The target is the phage gp6-like head-tail connector protein from Eubacteriales.

Target sequence: MPIPEEYQDLVRSYCQEPEPDEADLLALNQAWDSSAAYLEGAGVSRPPVENVARTALWLGVMLPMVLDGYDQRGAQFEQGKLQDNPVFRRKLVQLKLTEPLPEEAGP

Starting nanobody, numbered sequentially along the chain: QVQLQESGGGLVQAGSSLRLACAATGSLPRILLMGWYRQAPGKQRGMVAIIYSSRKIKYADSVKGRFTISRDNAKNTVYLQMNSLKPEDTATYYCHALTFDFRYGGVDLNLYWGQGTQVTVSS

This is the structural model for those sequences.
Amino acid sequence: MPIPEEYQDLVRSYCQEPEPDEADLLALNQAWDSSAAYLEGAGVSRPPVENVARTALWLGVMLPMVLDGYDQRGAQFEQGKLQDNPVFRRKLVQLKLTEPLPEEAGP
Amino acid sequence: QVQLQESGGGLVQAGSSLRLACAATGSLPRILLMGWYRQAPGKQRGMVAIIYSSRKIKYADSVKGRFTISRDNAKNTVYLQMNSLKPEDTATYYCHALTFDFRYGGVDLNLYWGQGTQVTVSS
């Protein structure tokens, strides 16, 4: 689910991306969708439009989550920051430990 | 602090029109949306109309086609044009605004309400 039209400028401003290119817009929409899905899994649905007080609370949680997800897309692709990610390090160690050995000179 | 002042209520006959106004004043964070709720005696507040800063508009089903919300950004004022009024529209009408202000580590979203203006529609 992409960012709803009514919140697009709010999300872009909060994430300091007022004029996102196509890739950044895709990343913003993915962060929004992932944040909303996380909240749905936790029993928190998007409030109906008429419940403006709950919408305020919901946006107050959604926006920081979207920013975190949006910023962390770069952490997965930026060399130094990924080294501090324990999930990334565990996968890298696994790859290193399972690296195939060169073939031995045959019989 | 945001202060909301409603005006334009009154007593009218069914089929008449009224125009409500709501002016937002004070030290303003940015406004995400403004709109109108109404409350009849013994009822919960119900949404009437919302206008977002994106200019997207939402109406309650019961007022679609009869009520029109608009905004004057220069005056931070929102209007509700109410046509073809019915006795069922009798209520106290409250203006509301949702503001936002970006803070270190988060966002403050605050909801403000006006004092209300009475609309009474007689048969």
């Amino acid at each position: 689910m992409p960012i709803p039209e009514e919140y697009q400028d709010l999300v872009r401003s909060y994430c300091q991306e007022p004029e996102p290119d196509e890739a950044d817009l895709l990343a913003l929409n993915q962060a929004w969708d992932s944040s909303a899905a996380y909240l749905e899994g936790a029993g928190v649905s998007r409030p109906p439009v008429e419940n403006v007080a709950r919408t305020a609370l919901w946006l107050g949680v959604m926006l920081p989550m979207v920013l975190d997800g949006y910023d962390q897309r770069g952490a997965q692709f930026e060399q130094g920051k990924l080294q501090d990610n324990p999930v990334f390090r565990r996968k890298l160690v696994q790859l290193k430990l399972t690296e195939p050995l060169p073939e031995e000179a045959g019989p | 602090q945001v202060q909301l002042q409603e005006s334009g209520g009154g007593l009218v006959q069914a089929g008449s029109s009224l125009r409500l106004a709501c002016a937002a004043t004070g030290s303003l964070p940015r406004i995400l949306l403004m709109g109108w709720y109404r409350q009849a005696p013994g009822k919960q507040r119900g949404m009437v109309a919302i206008i977002y800063s994106s200019r997207k508009i939402k109406y309650a089903d019961s007022v679609k086609g009869r009520f029109t919300i608009s905004r004057d950004n220069a005056k931070n004022t929102v209007y509700l044009q109410m046509n073809s009024l019915k006795p069922e529209d009798t209520a106290t009408y409250y203006c509301h605004a949702l503001t936002f202000d970006f803070r270190y580590g988060g966002v403050d979203l605050n909801l403000y309400w006006g004092q209300g203006t009475q609309v009474t529609v007689s048969s």

All structures here are computed, and every binding outcome is a prediction drawn from a modeled interface rather than a measurement.

In the mutant carrying Tyr52Ile, Ser54Lys and Gly106Leu, predicted recognition of the target is far poorer. In the parent sequence, Tyr52 of CDR2 rests against the target's Glu6 and Tyr7, while the binder's Ser54 and Gly106 only graze the surface. The mutant cannot be placed reliably, so losing the aromatic ring is a suspect, but so is adding bulk at the other two sites.

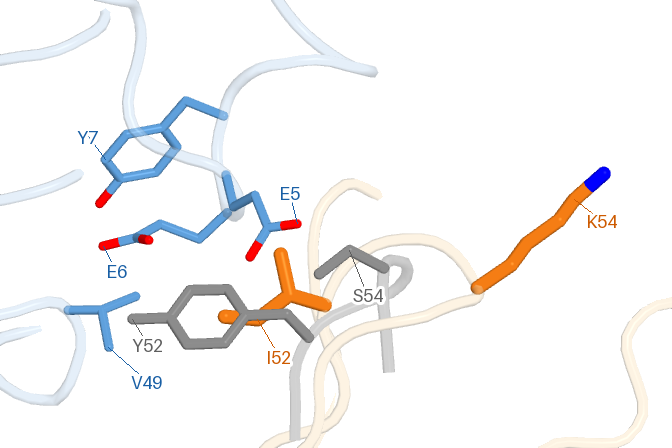
Tyr52Ile and Ser54Lys beside target Glu5, Glu6 and Tyr7, with old side chains gray, new ones orange and target residues blue. The close-ups each come from a single predicted structure, whose polar contacts are dashed; the text counts only contacts that most of the models share.

With Arg30Tyr and Phe102Pro, computed binding comes out much weaker than for the parent sequence. Arg30 in CDR1 only brushes the target's Ser13, whereas Phe102 in CDR3 covers target Leu10, Ser13 and Tyr14. Proline removes that broad face and constrains the loop backbone, a plausible cause, though the mutant has no dependable pose to inspect.

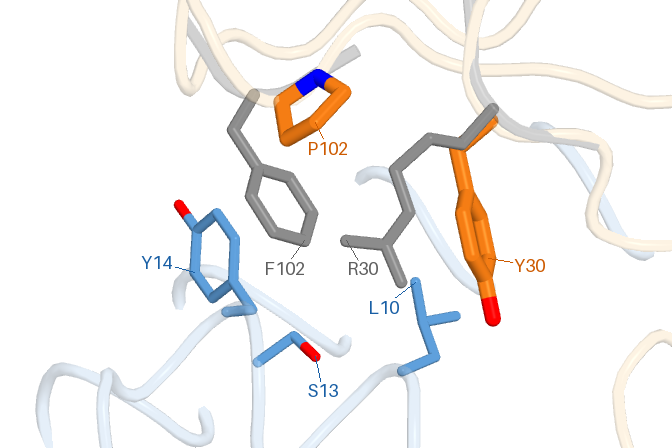
Phe102Pro and Arg30Tyr near target Leu10, Ser13 and Tyr14, with the mutant laid onto the earlier pose.

Where Tyr52Ser, Val107Arg and Leu111Met are made, predicted affinity falls steeply. The parent's Val107 sits against target Tyr14, Gly60 and Leu63, and its Leu111 against target Val52 and Ala53. The new binding arrangement is uncertain, but a long, charged arginine seems ill suited to the largely nonpolar patch around 107, and the ring at 52 is gone again.

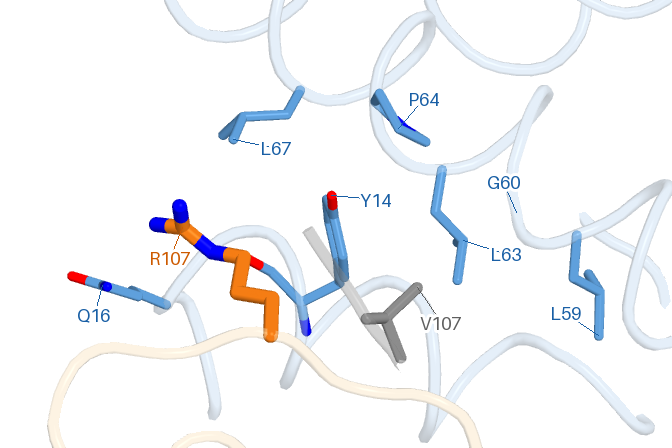
Val107Arg among target Tyr14, Leu59, Gly60 and Leu63.

The modeled grip of the Tyr52Lys, Ser54Lys, Leu111Gly mutant is far looser than the parent's. Lysines might look attractive beside the target's Glu5 and Glu6, yet no trustworthy complex emerges. Any benefit from charge is presumably outweighed by giving up both the ring at 52 and the leucine that touches target Val52 and Ala53.

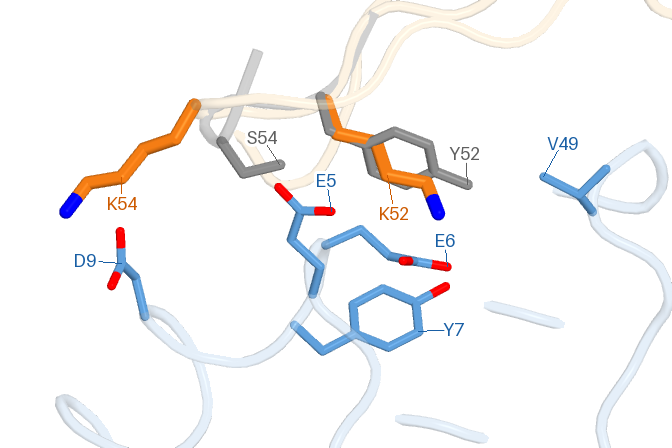
Tyr52Lys and Ser54Lys near target Glu5, Glu6 and Tyr7, with the mutant laid onto the earlier pose.

Modeling suggests that, upon Ser54Asn, the binder gains affinity. Serine hardly reaches the target's Glu5 and Glu6, while the longer asparagine forms a hydrogen bond to the Glu5 backbone. The binder's His96 also comes into contact with target Val52. This is a lone mutation, so the credit is its own, probably because the amide can reach a partner that serine cannot. The mutant becomes the parent sequence.

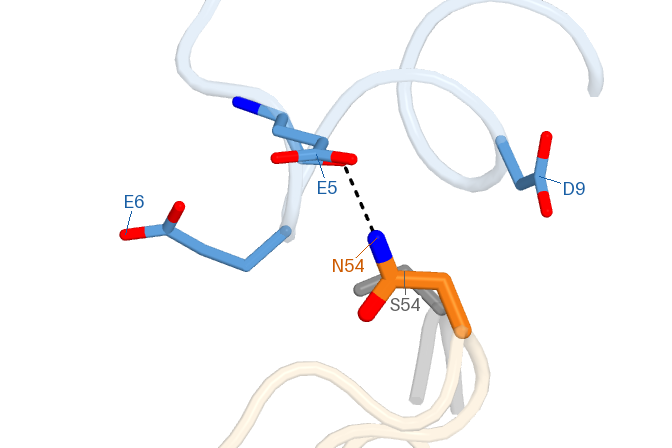
Ser54Asn beside target Glu5, Glu6 and Asp9, with the old binder laid onto the new pose.

If the binder undergoes Lys58Phe and Val107Ile, the complex is expected to form more readily. In CDR2, Lys58 only skims the target's Glu6 and Val49, whereas phenylalanine lies against both. Ile107 keeps valine's contacts, including a backbone hydrogen bond to target Lys91, and may fill the space better. The binder's Tyr52 gains a hydrogen bond to target Tyr7, and its Lys56 switches its salt bridge from Glu6 to Glu5. Both mutations are carried forward.

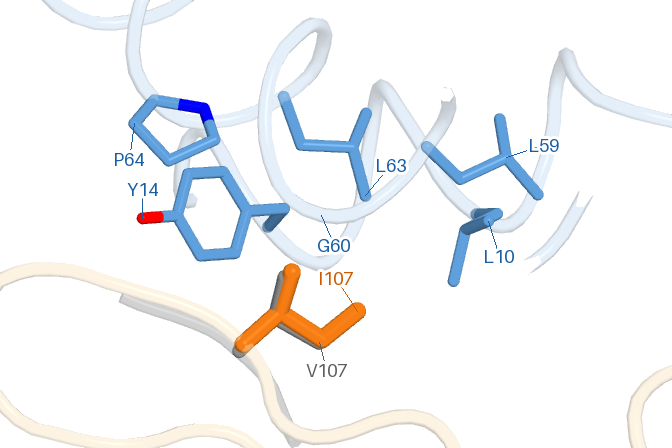
Val107Ile against target Tyr14, Gly60 and Leu63.

In the Lys56Arg, Phe58Met, Ile107Val mutant, predicted recognition is poorer. Arg56 forms salt bridges to both Glu5 and Glu6 of the target, but Met58 touches only Val49, and the binder's Tyr52 loses its hydrogen bond to Tyr7. Val107 has the same partners as isoleucine. The added charge pairing apparently does not make up for reduced nonpolar contact.

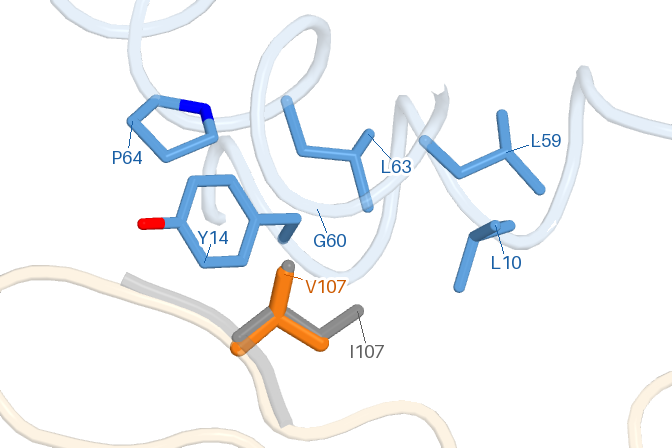
Ile107Val against target Tyr14, Gly60 and Leu63.

With Tyr52Phe, Leu98Ser and Leu109Phe, computed binding comes out stronger than for the parent. Phe52 gives up the hydrogen bond to target Tyr7 but stays against Glu6 and Tyr7 and adds Val49. In CDR3, Phe109 retains target Ala56 and Leu59 and extends to Leu10, which the binder's Leu32 and Phe102 release. Ser98 largely abandons leucine's contacts with target Val52 and Ala56, perhaps making room for the new ring. The separate contributions are unknown, and all three enter the parent sequence.

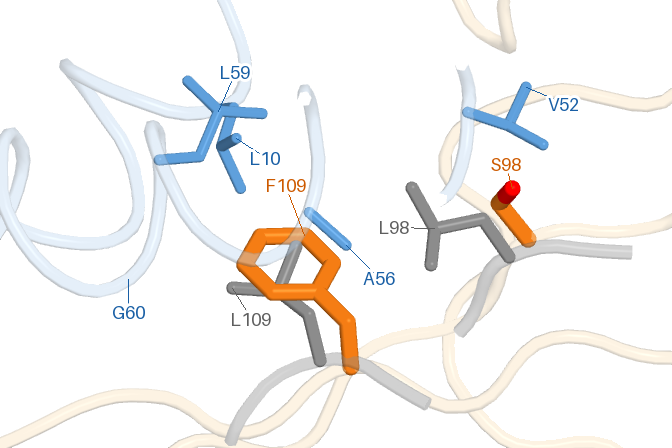
Leu109Phe and Leu98Ser near target Leu10, Val52, Ala56 and Leu59.

Where Phe58Ala is made, predicted affinity slips. Alanine scarcely reaches the target's Val49 and leaves Glu6 altogether, and the binder's Phe52 loses contact with target Tyr7. An additional salt bridge from binder Lys56 to Glu6 does not compensate. This single change shows that the ring at 58 matters in the model, possibly in part by steadying Phe52.

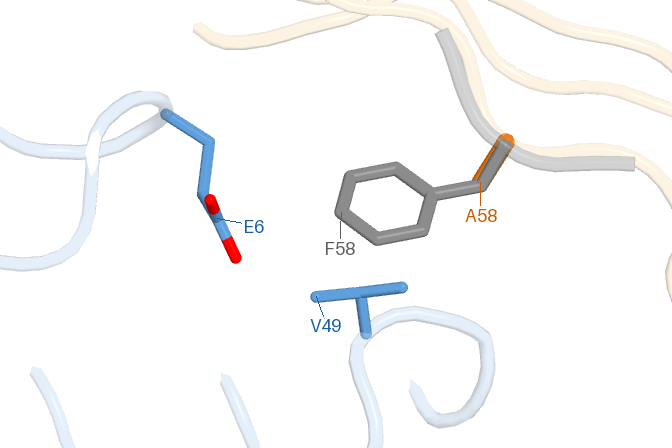
Phe58Ala beside target Glu6 and Val49.

The modeled grip of the Leu33Phe, Phe52Asn, Phe100Leu mutant is much looser than the parent's. Phe33 in CDR1 leaves target Val52 for Glu6, Tyr7 and Val49, the surface Phe52 used to cover, while Asn52 hydrogen-bonds to the Glu6 backbone. Leu100 still touches target Leu10, but Phe109 no longer does, and the binder's Asn54 trades its bond to Glu5 for one to Asp9. Supplying a ring from another position does not seem to replace the original arrangement.

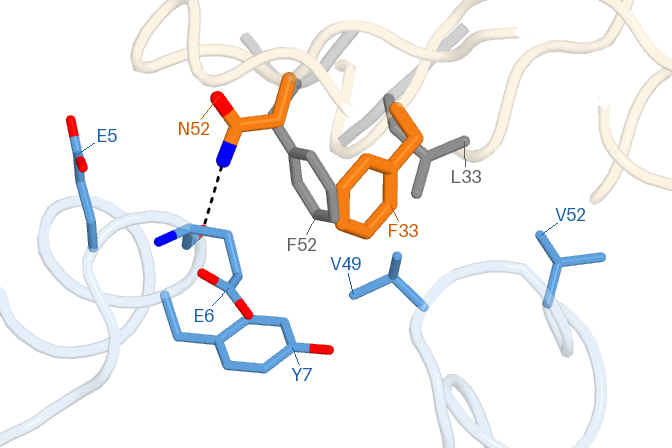
Phe52Asn and Leu33Phe near target Glu6, Tyr7, Val49 and Val52.

Modeling suggests that, upon Phe52Leu and Phe102Ile, the binder loses a great deal of affinity. Leu52 holds only the target's Glu6, dropping Tyr7 and Val49, and the binder's Lys56 and Phe58 stop resting on Glu6. Ile102 keeps target Ser13 and Tyr14. The visible damage is therefore in CDR2, hinting that position 52 needs a ring's breadth as well as hydrophobicity, although a cost at 102 cannot be excluded.

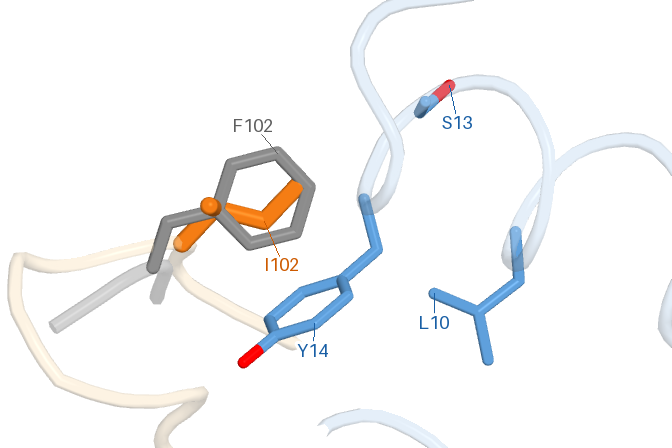
Phe102Ile beside target Leu10, Ser13 and Tyr14.

If the binder undergoes Lys56Leu, Phe109Leu and Leu111Phe, the complex is expected to form far less readily. Leu56 touches the target's Glu5 and Glu6 but cannot make a salt bridge. Leu109 falls short of target Leu10, which the binder's Phe102 and Ile107 pick up. Phe111 adds target Ala56, while binder Leu33 loses target Val52. Leucine at 109 served in earlier parents, though with Leu98 present, so the lost charge or crowding at 111 may contribute too.

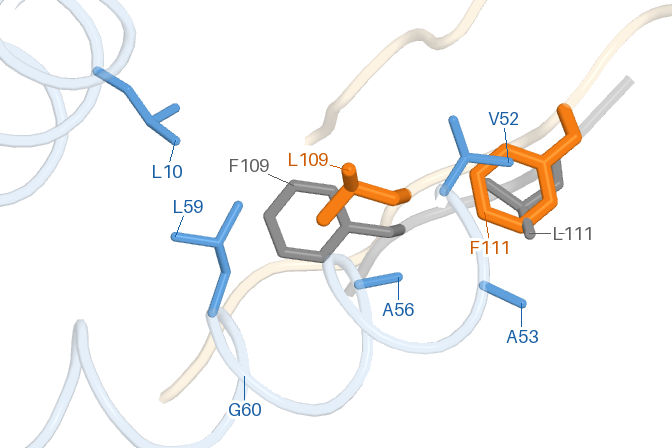
Phe109Leu and Leu111Phe near target Leu10, Val52, Ala53 and Ala56.

In the Phe52Tyr, Ser98Ala mutant, predicted recognition is poorer. Tyrosine restores the hydrogen bond to target Tyr7 but gives up Val49. The binder's Ile50 also loses Val49, though its Met47 gains it, and Phe109 loses target Leu10. Ala98, like serine, only grazes target Val52. The hydrogen bond appears to be worth less here than the nonpolar contacts lost.

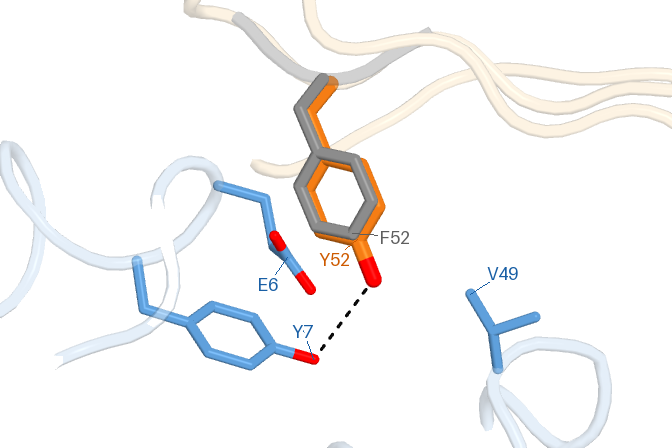
Phe52Tyr beside target Glu6, Tyr7 and Val49.

With Phe52Tyr, Gly105Tyr and Phe109Tyr, computed binding comes out far weaker than for the parent. This time Tyr52 keeps target Val49 while bonding to Tyr7. Tyr105 reaches target Val87, where glycine only skirted Tyr14, Pro64 and Asn85. Tyr109 holds target Ala56 and Leu59 but cedes Leu10 to the binder's Phe102. The contacts do not explain so large a drop, though a hydroxyl in a greasy site or the loss of a flexible glycine could be costly.

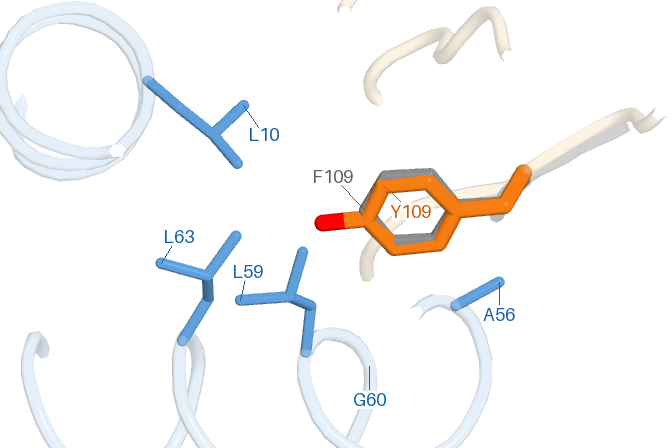
Phe109Tyr among target Leu10, Ala56 and Leu59.

Where Arg30Lys, Leu33Pro and Phe102Ser are made, predicted affinity drops sharply. In the current parent, Arg30 hydrogen-bonds to target Ser13, Leu33 touches target Val52, and Phe102 covers target Ser13 and Tyr14. None of the replacements holds a lasting contact. The binder's Ile31 and Tyr37 find new partners, but apparently too little to offset three losses, and proline may also distort CDR1.

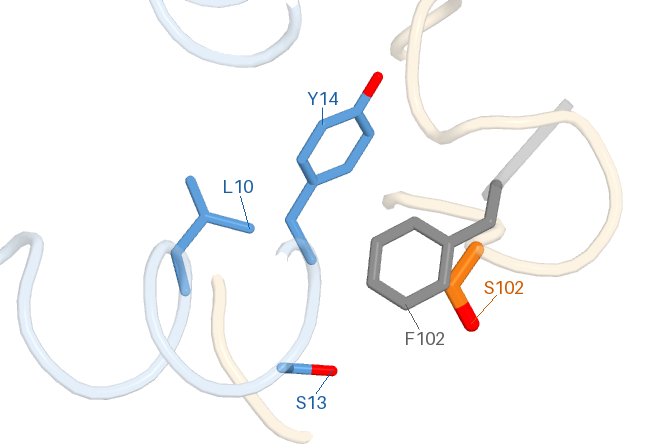
Phe102Ser near target Leu10, Ser13 and Tyr14.

The modeled grip of the Phe102Ser, Gly106Lys, Ile107Val mutant is looser than the parent's. Ser102 swaps the ring's contacts for a hydrogen bond to the backbone of target Tyr14. Lys106 loses the backbone hydrogen bond that glycine makes to that same residue, and Val107 lacks the one to target Lys91. The binder's Lys56 and Phe58 also stop resting on Glu6. This milder decline suggests that serine at 102 does not by itself explain the previous mutant's steep one.

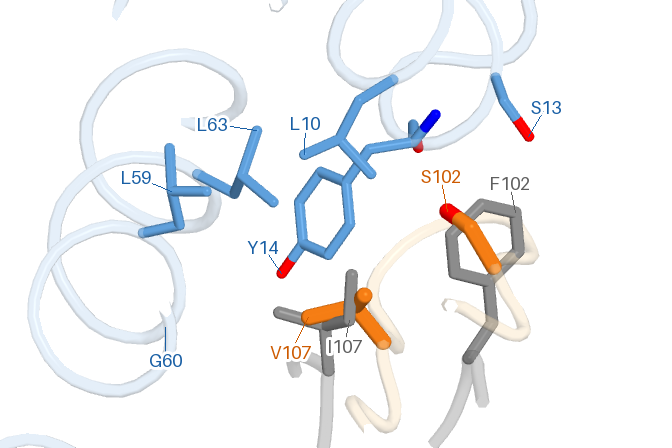
Ile107Val and Phe102Ser near target Ser13, Tyr14 and Leu63.

Modeling suggests that, upon Lys56Arg and Phe58Arg, the binder loses affinity. Arg56 preserves the salt bridge to target Glu5 and Arg58 still touches Val49, but neither lies against Glu6, and the binder's Phe52 loses target Tyr7. The added positive charge finds no new salt bridge. As with methionine and alanine at 58, removing the ring coincides with losing its Glu6 contact.

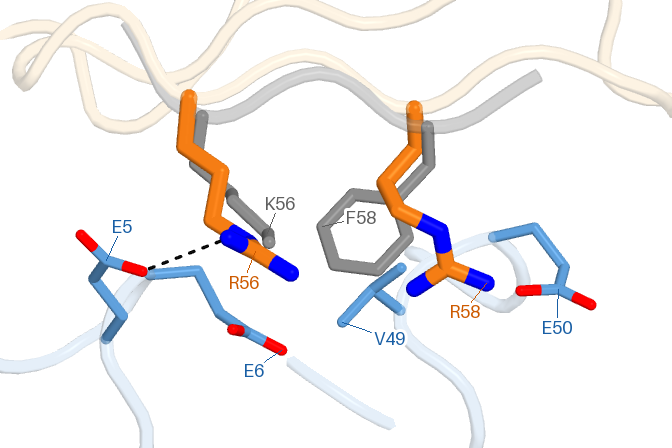
Lys56Arg and Phe58Arg near target Glu5, Glu6, Val49 and Glu50.

If the binder undergoes Phe100Met, the complex is expected to form less readily. Methionine in this CDR3 position still touches the target's Leu10, but Phe109 loses that contact while Phe102 gains it, and Ile107 picks up target Pro64. The loss belongs to this one mutation, perhaps because a rigid ring organizes the side chains around Leu10 better than a flexible chain does.

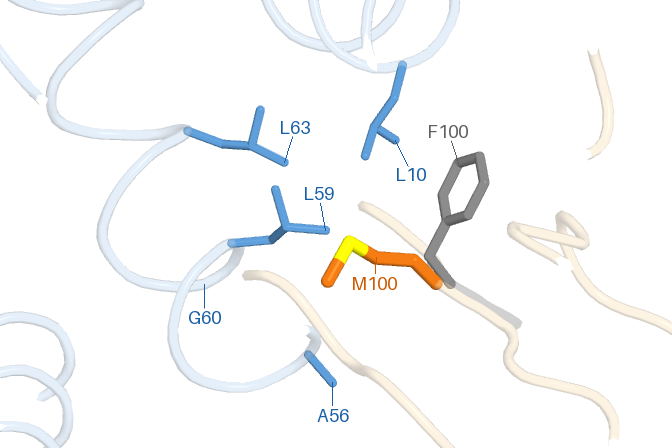
Phe100Met near target Leu10, Ala56 and Leu59.

The best design overall carries Tyr52Phe, Ser54Asn, Lys58Phe, Leu98Ser, Val107Ile and Leu109Phe. It has a confidently modeled interface and is predicted to bind far better than the starting nanobody.

Final sequence: QVQLQESGGGLVQAGSSLRLACAATGSLPRILLMGWYRQAPGKQRGMVAIIFSNRKIFYADSVKGRFTISRDNAKNTVYLQMNSLKPEDTATYYCHASTFDFRYGGIDFNLYWGQGTQVTVSS

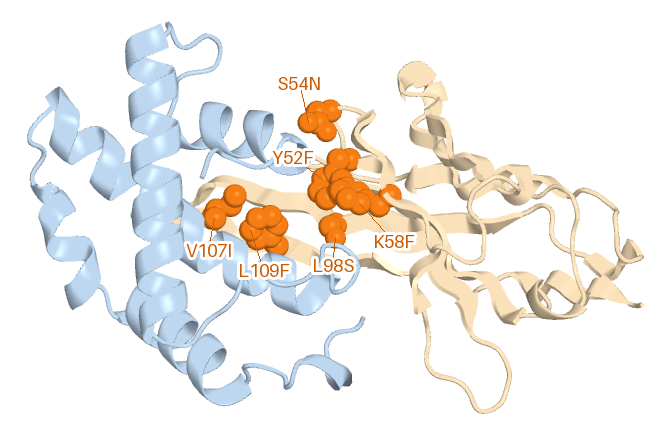
The final complex, with the target pale blue, the binder pale orange and side chains that differ from the start shown as orange spheres.

Against this target, the predictions favor aromatic and nonpolar coverage with a few well-placed polar contacts. In CDR2, that means phenylalanines at 52 and 58 over the target's Glu6, Tyr7 and Val49, with Asn54 bonding to the Glu5 backbone and Lys56 pairing with its side chain. In CDR3, they favor Phe100 and Phe109 around target Leu10, Phe102 over Ser13 and Tyr14, and Ile107 against Tyr14 and Leu63. The binder's Leu33 and Leu111 cover target Val52, while its Arg30, Gly106 and Asp108 add polar links to Ser13, Tyr14 and Lys91, respectively. Single mutations support Asn54, Phe58 and Phe100; the other preferences rest on combined changes or modeled contacts.

The predictions argue against nonaromatic residues at binder position 52, replacing the rings at 58, 100 and 102, or putting charged or hydroxyl-bearing side chains at 107 and 109. Mutants that replace the CDR3 glycines or introduce proline also fare poorly, though always alongside other changes. Above all, they discourage trading a well-seated ring for an extra salt bridge or hydrogen bond, even beside the target's glutamates.